Researcher: What surface does this minibinder cover?

Modeller: A largely helical, hydrophobic patch with charged edges, on a transcriptional regulator from Actinomycetes. All structures and binding outcomes here are computed, not measured.

Researcher: The target sequence is: MIFETYGPILDLEKVISAPHAGLAETVPTIYRLLVEALSREPRVLPAMLAEVLARPHDPALQALRRHFIPRMLAGLGQWLANEMTAGRIRTLPVPLLMQQMIGPVLIHFMTRPATGEIPGLDLPGTEETCAVFAEAFLHAVAVDDVGGRDE

The starting binder is: SEPMTKQEKKDIKNEMKALRNLKKALKKLEDAGGDDEDAEDETIKAAAKLMKARAKIALKAADGDDDDDDEDDEDVANFLFIHFLILLLL

Predicted starting complex, target first:
Amino acid sequence: MIFETYGPILDLEKVISAPHAGLAETVPTIYRLLVEALSREPRVLPAMLAEVLARPHDPALQALRRHFIPRMLAGLGQWLANEMTAGRIRTLPVPLLMQQMIGPVLIHFMTRPATGEIPGLDLPGTEETCAVFAEAFLHAVAVDDVGGRDE
Amino acid sequence: SEPMTKQEKKDIKNEMKALRNLKKALKKLEDAGGDDEDAEDETIKAAAKLMKARAKIALKAADGDDDDDDEDDEDVANFLFIHFLILLLL
Repeated sequence: MIFETYGPILDLEKVISAPHAGLAETVPTIYRLLVEALSREPRVLPAMLAEVLARPHDPALQALRRHFIPRMLAGLGQWLANEMTAGRIRTLPVPLLMQQMIGPVLIHFMTRPATGEIPGLDLPGTEETCAVFAEAFLHAVAVDDVGGRDE
Repeated sequence: SEPMTKQEKKDIKNEMKALRNLKKALKKLEDAGGDDEDAEDETIKAAAKLMKARAKIALKAADGDDDDDDEDDEDVANFLFIHFLILLLL
């Protein structure tokens, strides 16, 4: 099966299932996987977004929402829920956590070709961009002072 | 206005084939009562291929000069992952 053998879907599952990693390692690794997937064919993201927006009720999109998206949510969404239950991530709705994690990367890649043409606006390289987004996400959602709680 | 080129006709024919394949997969899944994992996987793959065919048409319309005809199972998996990311935003 195509999404069970190779590609970023399998790599994401390995990262969020790794027992040795904490948030400070896992989150930057997730961002590297996002960036690698988006970098393979940079024009795919804008084209797909345009099709999704133009045809929101298309049978292909409905099939993906019904049959594919729940499999993906069961992985990443459950991992976020587990981190919240453990007290390592602030308690927030899982869909909003996913949007906070993924949204800035999608906006960056969707706009990067046009932004690169703006005089005087220099974008960081891809690796620095991942680091900036990972740090911003961790700063927003990781719980720093829970582990030393007195009573 | 202008007649379609051979490549435009080919791209539309490929989209129509992908749409037909998706309809067949959806009917197979419906006949199985929605419970057949193989029919579900076939439906996901057919939907991804249709969305890829549409993106190819849209990219050509936007650029006007790039003929990208490569098909690869790894590319379909990556396309599905990107689609997942988009649907989380929408």

Mutations are always the binder's, and the residues they touch are the target's. Take leucine 29 to lysine, leucine 80 to alanine and leucine 85 to isoleucine. What happens?

Modeller: In helix 1, position 29 touches His67; in helix 3, 80 meets Phe3 and Phe68, and 85 meets Leu34, Leu38, Ile102 and Leu106. Predicted affinity falls. No reliable pose emerges, so lost hydrophobic packing is only a possible cause.

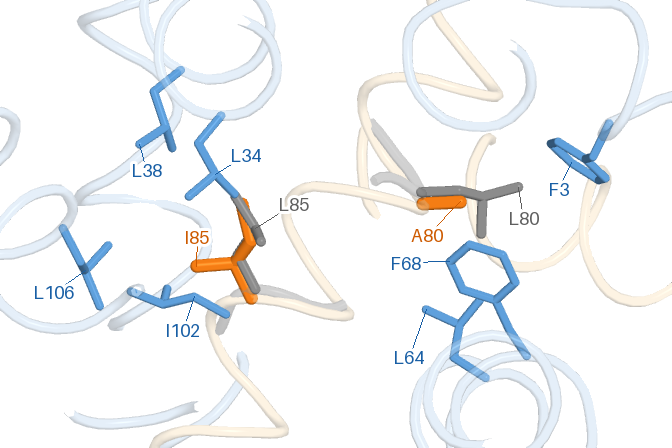
Leucine 85 to isoleucine and leucine 80 to alanine (old gray, new orange), with target Leu34 and Phe68 in blue. In every panel, a dashed line is a polar contact in that particular model; only those that persist from model to model count as bonds in the text.

Researcher: What about glutamate 15 to tryptophan, arginine 54 to histidine and aspartate 75 to tyrosine?

Modeller: The originals, one per helix, form salt bridges with Arg55, Asp58 and Arg40, respectively. Predicted affinity falls sharply. The binder's placement is uncertain, but removing those charge pairs plausibly contributes.

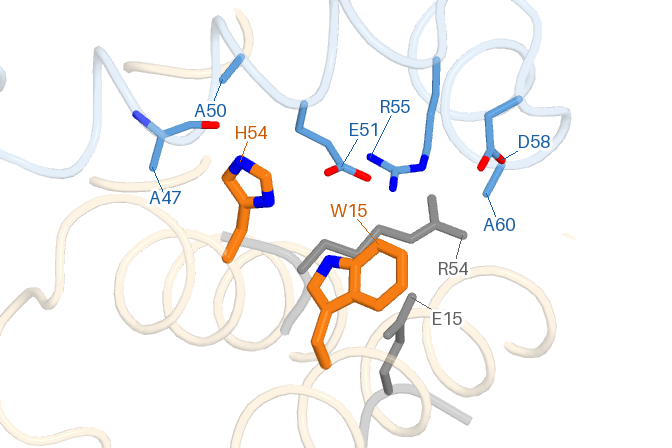
Arginine 54 to histidine and glutamate 15 to tryptophan, with target Arg55 and Asp58.

Researcher: And isoleucine 44 to phenylalanine, alanine 77 to glycine and isoleucine 86 to leucine?

Modeller: Position 44, in helix 2, rests against Phe3, His67 and Phe68; 77 grazes Tyr6 and Ile9; 86 meets Leu45, Met48, Leu49 and Val52. This variant is expected to be a weaker binder. Its pose is unresolved; phenylalanine might crowd its neighbours, or glycine loosen helix 3.

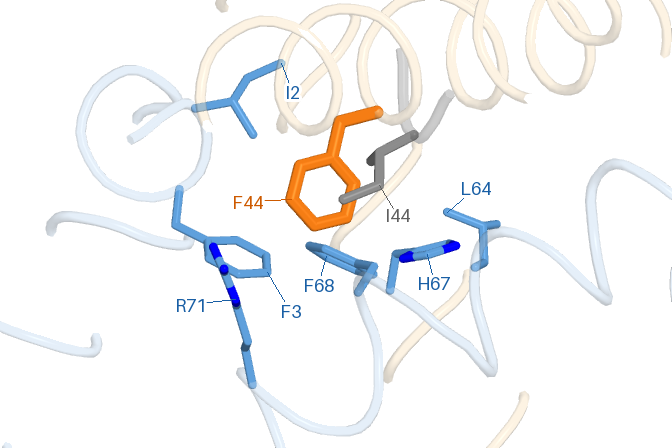
Isoleucine 44 to phenylalanine, with target Phe3, His67 and Phe68.

Researcher: How do leucine 22 to tryptophan, leucine 59 to glutamate and phenylalanine 81 to glutamate fare?

Modeller: Position 22 covers Pro59 and Ala60, 59 touches Arg43 and Ala47, and 81 sits among Pro8, Ile9, Leu34, Ala37 and Met72. Predicted affinity decreases greatly. Without a dependable structure, I can only suspect the cost of burying a charge at 81.

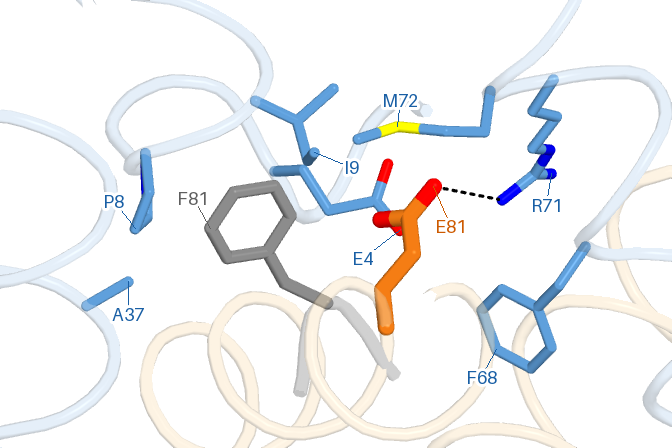
Phenylalanine 81 to glutamate, with target Pro8, Ile9 and Met72.

Researcher: What of threonine 43 to alanine, isoleucine 86 to leucine and leucine 90 to methionine?

Modeller: Position 43 brushes Ala63 and His67, 86 lies along Leu45, Met48, Leu49 and Val52, and terminal 90 touches Val52 and Leu53. Predicted affinity is about unchanged, so the starting design stays. Position 43 loses contact, 86 loses Val52 and 90 loses Leu53; the similar replacements probably preserve enough packing.

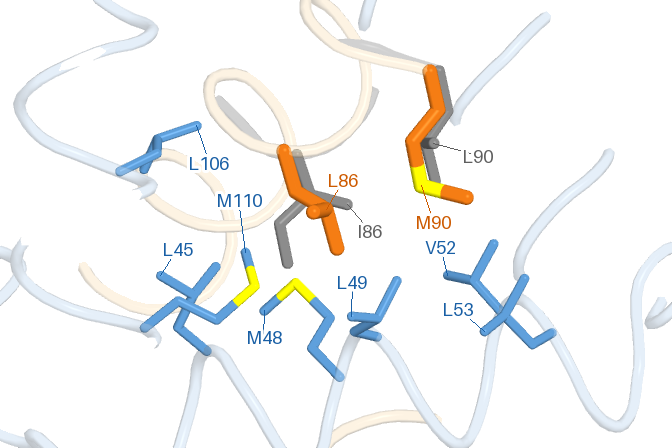
Isoleucine 86 to leucine and leucine 90 to methionine, with target Leu49 and Val52.

Researcher: And leucine 50 to phenylalanine, alanine 58 to glycine and phenylalanine 84 to threonine?

Modeller: Position 50 touches Ala60, 58 skims Glu51, and 84 nestles against Phe68, Ile69 and Met72. This is expected to be a much weaker binder. Its contacts are uncertain, though small, polar threonine may leave the ring's hydrophobic site unfilled.

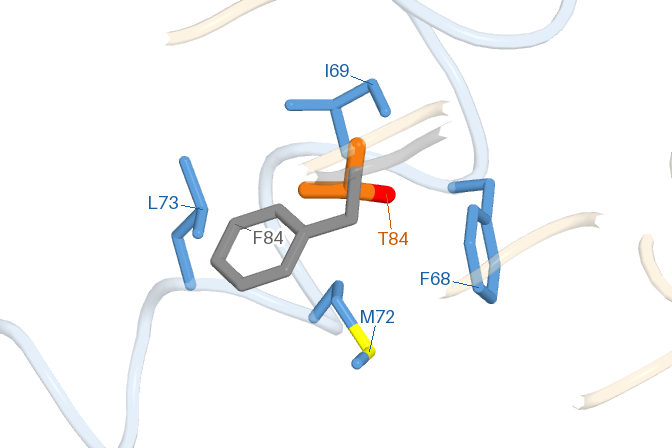
Phenylalanine 84 to threonine, with target Phe68, Ile69 and Met72.

Researcher: What follows from leucine 59 to tyrosine, phenylalanine 84 to arginine and leucine 89 to aspartate?

Modeller: Position 59 meets Arg43 and Ala47, 84 occupies that same site, and 89 covers Gly103 and Leu106. Predicted affinity decreases. No trustworthy pose results; charges at 84 and 89 probably suit these nonpolar surfaces poorly.

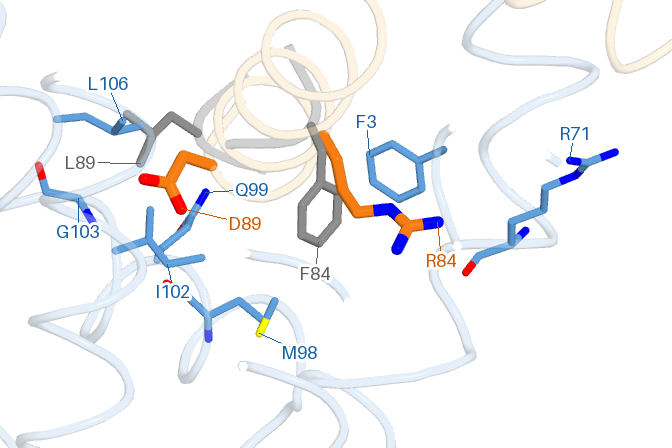
Phenylalanine 84 to arginine and leucine 89 to aspartate, with target Met98 and Leu106.

Researcher: How about alanine 47 to leucine, leucine 50 to valine and leucine 59 to phenylalanine?

Modeller: Along helix 2, 47 touches Ala60 and Leu64, 50 touches Ala60, and 59 touches Arg43 and Ala47. Predicted affinity falls. Position 47 keeps its partners, but valine hardly reaches Ala60, phenylalanine loses Ala47, and binder Glu40 loses its hydrogen bond to His67. The helix may sit less snugly.

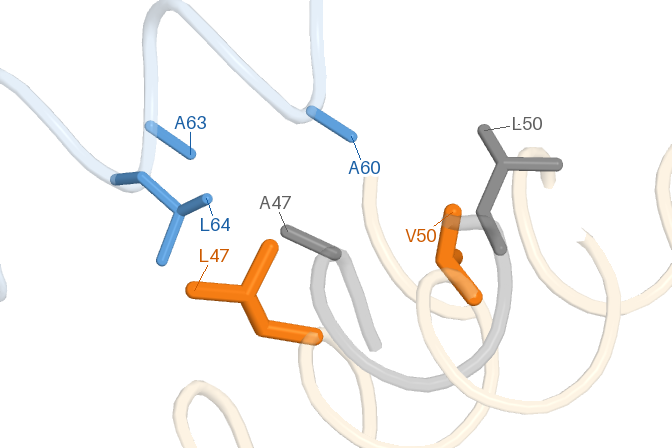
Alanine 47 to leucine and leucine 50 to valine, with target Ala60 and Leu64.

Researcher: And aspartate 41 to asparagine, isoleucine 44 to valine and phenylalanine 81 to leucine?

Modeller: Position 41 pairs with Arg71 and touches Phe3; 44 meets Phe3, His67 and Phe68; 81 fills the site around Ile9 and Ala37. Predicted affinity holds roughly steady, and nothing carries forward. Asparagine hydrogen-bonds to Arg71, valine keeps His67 and Phe68, and leucine retains only Ala37. Smaller hydrophobic residues seem tolerable here.

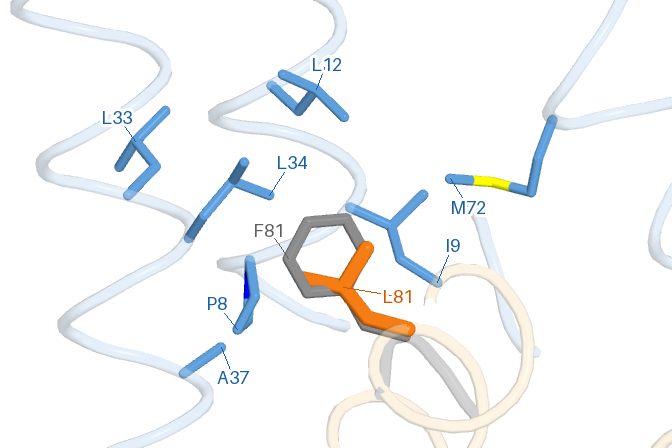
Phenylalanine 81 to leucine, with target Ile9, Leu34 and Ala37.

Researcher: What about isoleucine 44 to tyrosine, alanine 47 to methionine and leucine 87 to arginine?

Modeller: Position 44 adjoins Phe3, His67 and Phe68, 47 faces Ala60 and Leu64, and 87 meets Arg65 and Ile69. A weaker binder is expected. The arrangement is unclear; crowding, or repulsion from Arg65, could contribute.

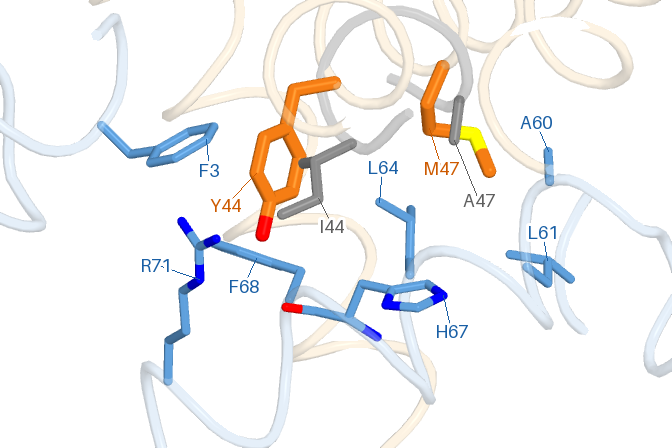
Isoleucine 44 to tyrosine and alanine 47 to methionine, overlaid on the earlier design's pose, with target Leu64 and His67.

Researcher: And alanine 55 to valine, leucine 80 to lysine and leucine 88 to phenylalanine?

Modeller: Position 55 grazes Ala47 and Glu51, 80 meets Phe3 and Phe68, and 88 touches Met98, with a backbone hydrogen bond to Gln99. Predicted affinity rises sharply, making this the best design so far. Valine contacts Ala47 and Met48; lysine forms a salt bridge with Glu4 while touching Ile9 and Phe68; phenylalanine spans Leu73, Pro95, Met98 and Gln99. Fuller packing and the charge pair may both help, but their shares are inseparable.

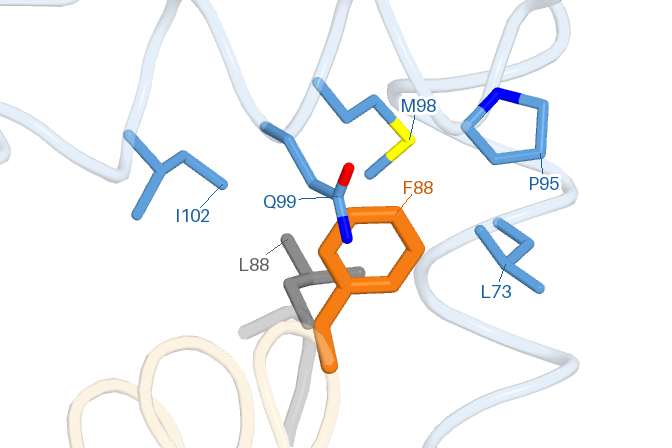
Leucine 88 to phenylalanine, with target Leu73, Pro95 and Met98.

Researcher: On that design, what do phenylalanine 79 to tryptophan, phenylalanine 81 to lysine and leucine 85 to tryptophan do?

Modeller: Position 79 covers Val44 and Met48, 81 occupies the Ile9 site, and 85 meets Leu34, Leu38, Ile102 and Leu106. Predicted affinity decreases. Both tryptophans find packing, but lysine touches only Gly7, and binder Asn78 loses its hydrogen bond to Ala37. Vacating the hydrophobic site at 81 may be responsible.

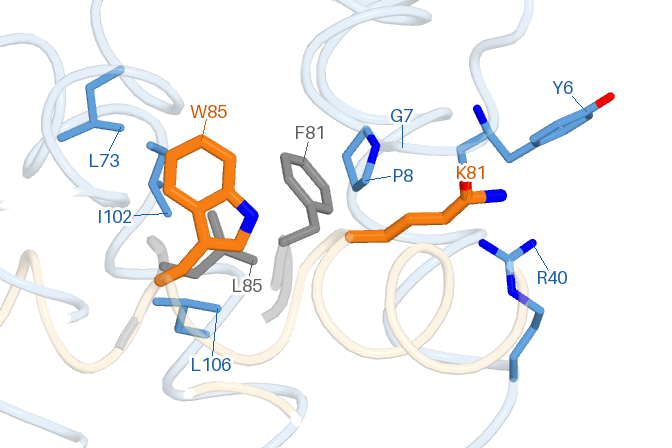
Leucine 85 to tryptophan and phenylalanine 81 to lysine, with target Gly7 and Ile102.

Researcher: And glutamate 74 to glycine, phenylalanine 88 to lysine and leucine 89 to valine?

Modeller: Position 74 contacts Tyr6, including a backbone hydrogen bond; 88 spans Leu73, Pro95, Met98 and Gln99; 89 meets Gln99 and Leu106. Predicted affinity falls. Valine finds new contacts, but glycine scarcely reaches Tyr6 and lysine keeps only Leu73 and Met98, suggesting that lost packing outweighs the gain.

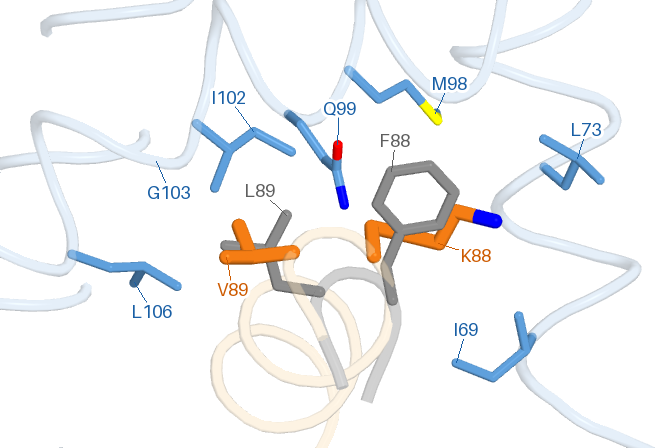
Phenylalanine 88 to lysine and leucine 89 to valine, with target Met98 and Gln99.

Researcher: What of leucine 22 to phenylalanine, isoleucine 86 to valine and leucine 90 to phenylalanine?

Modeller: Position 22 covers Pro59 and Ala60, 86 meets Leu45, Met48, Leu49 and Val52, and 90 touches Leu49 and Leu53. Predicted affinity increases, and this becomes the best design so far. The ring at 22 adds Ala63, perhaps helpfully, but 86 and 90 lose partners, so the contacts offer no clear explanation.

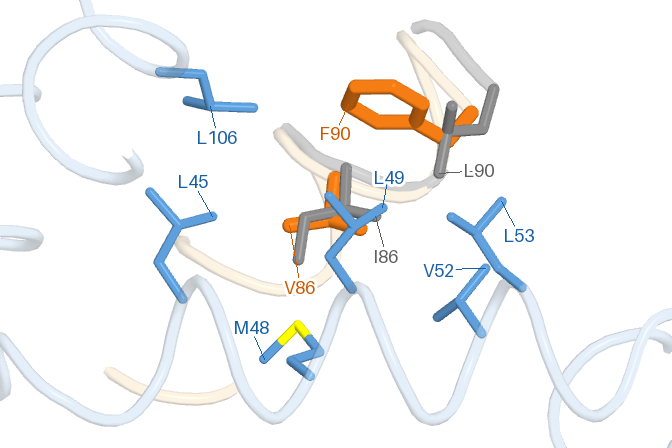
Isoleucine 86 to valine and leucine 90 to phenylalanine, with target Met48 and Leu49.

Researcher: From there, how do glutamate 40 to lysine, valine 76 to leucine and histidine 83 to leucine fare?

Modeller: Position 40 hydrogen-bonds to His67 and pairs with Arg71, 76 lacks lasting contact, and 83 lies against Met48 and Leu64. This variant is expected to be a stronger binder and is kept. Lysine still touches His67, binder Glu37 now pairs with Arg71, and 76 stays free. Leucine at 83 keeps histidine's nonpolar neighbours and plausibly suits them better.

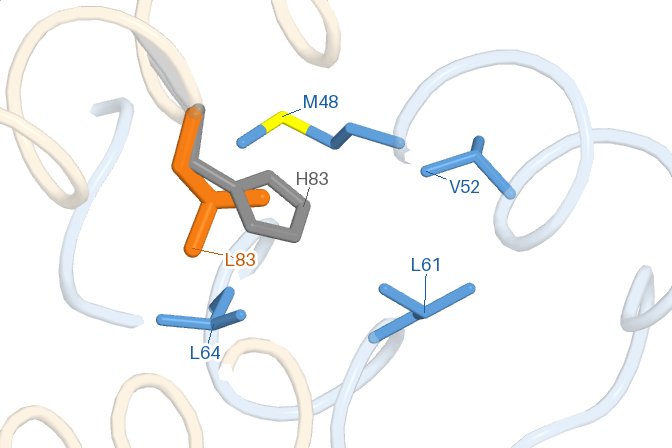
Histidine 83 to leucine, with target Met48 and Leu64.

Researcher: Which design is best overall?

Modeller: That one, with predicted affinity far above the start: SEPMTKQEKKDIKNEMKALRNFKKALKKLEDAGGDDEDAKDETIKAAAKLMKARVKIALKAADGDDDDDDEDDEDLANFKFILFLVLFLF

It carries binder Phe22, Lys40, Val55, Leu76, Lys80, Leu83, Val86, Phe88 and Phe90.

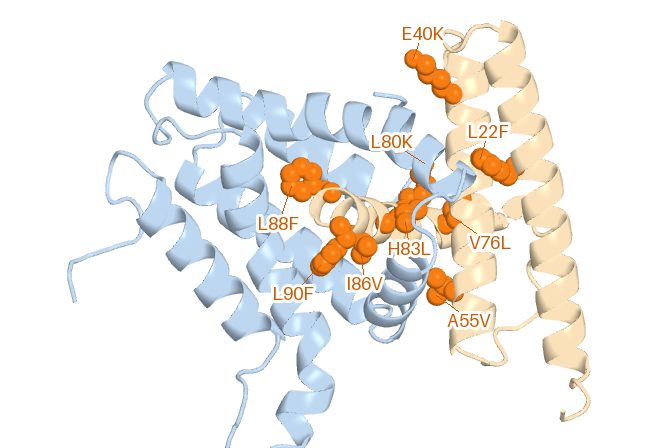
The final complex, target pale blue and binder pale orange, with mutated side chains as orange spheres.

Researcher: So what does this target want?

Modeller: Mutations come in groups, so individual preferences are inferences. The predictions favor a hydrophobic binder helix 3, with phenylalanine at 84 and 88, leucine at 83 and 85, and nonpolar residues at 79, 81, 82, 86, 87 and 89. Positions 22, 44 and 55 extend that packing. Around it, they favor acids at 37 and 41 facing target Arg71, arginine at 54 facing Asp58, and lysine at 80 facing Glu4. They disfavor variants that put charges at 81, 84 or 87 to 89, threonine at 84, or aromatic rings at 44, and those that strip several edge salt bridges at once.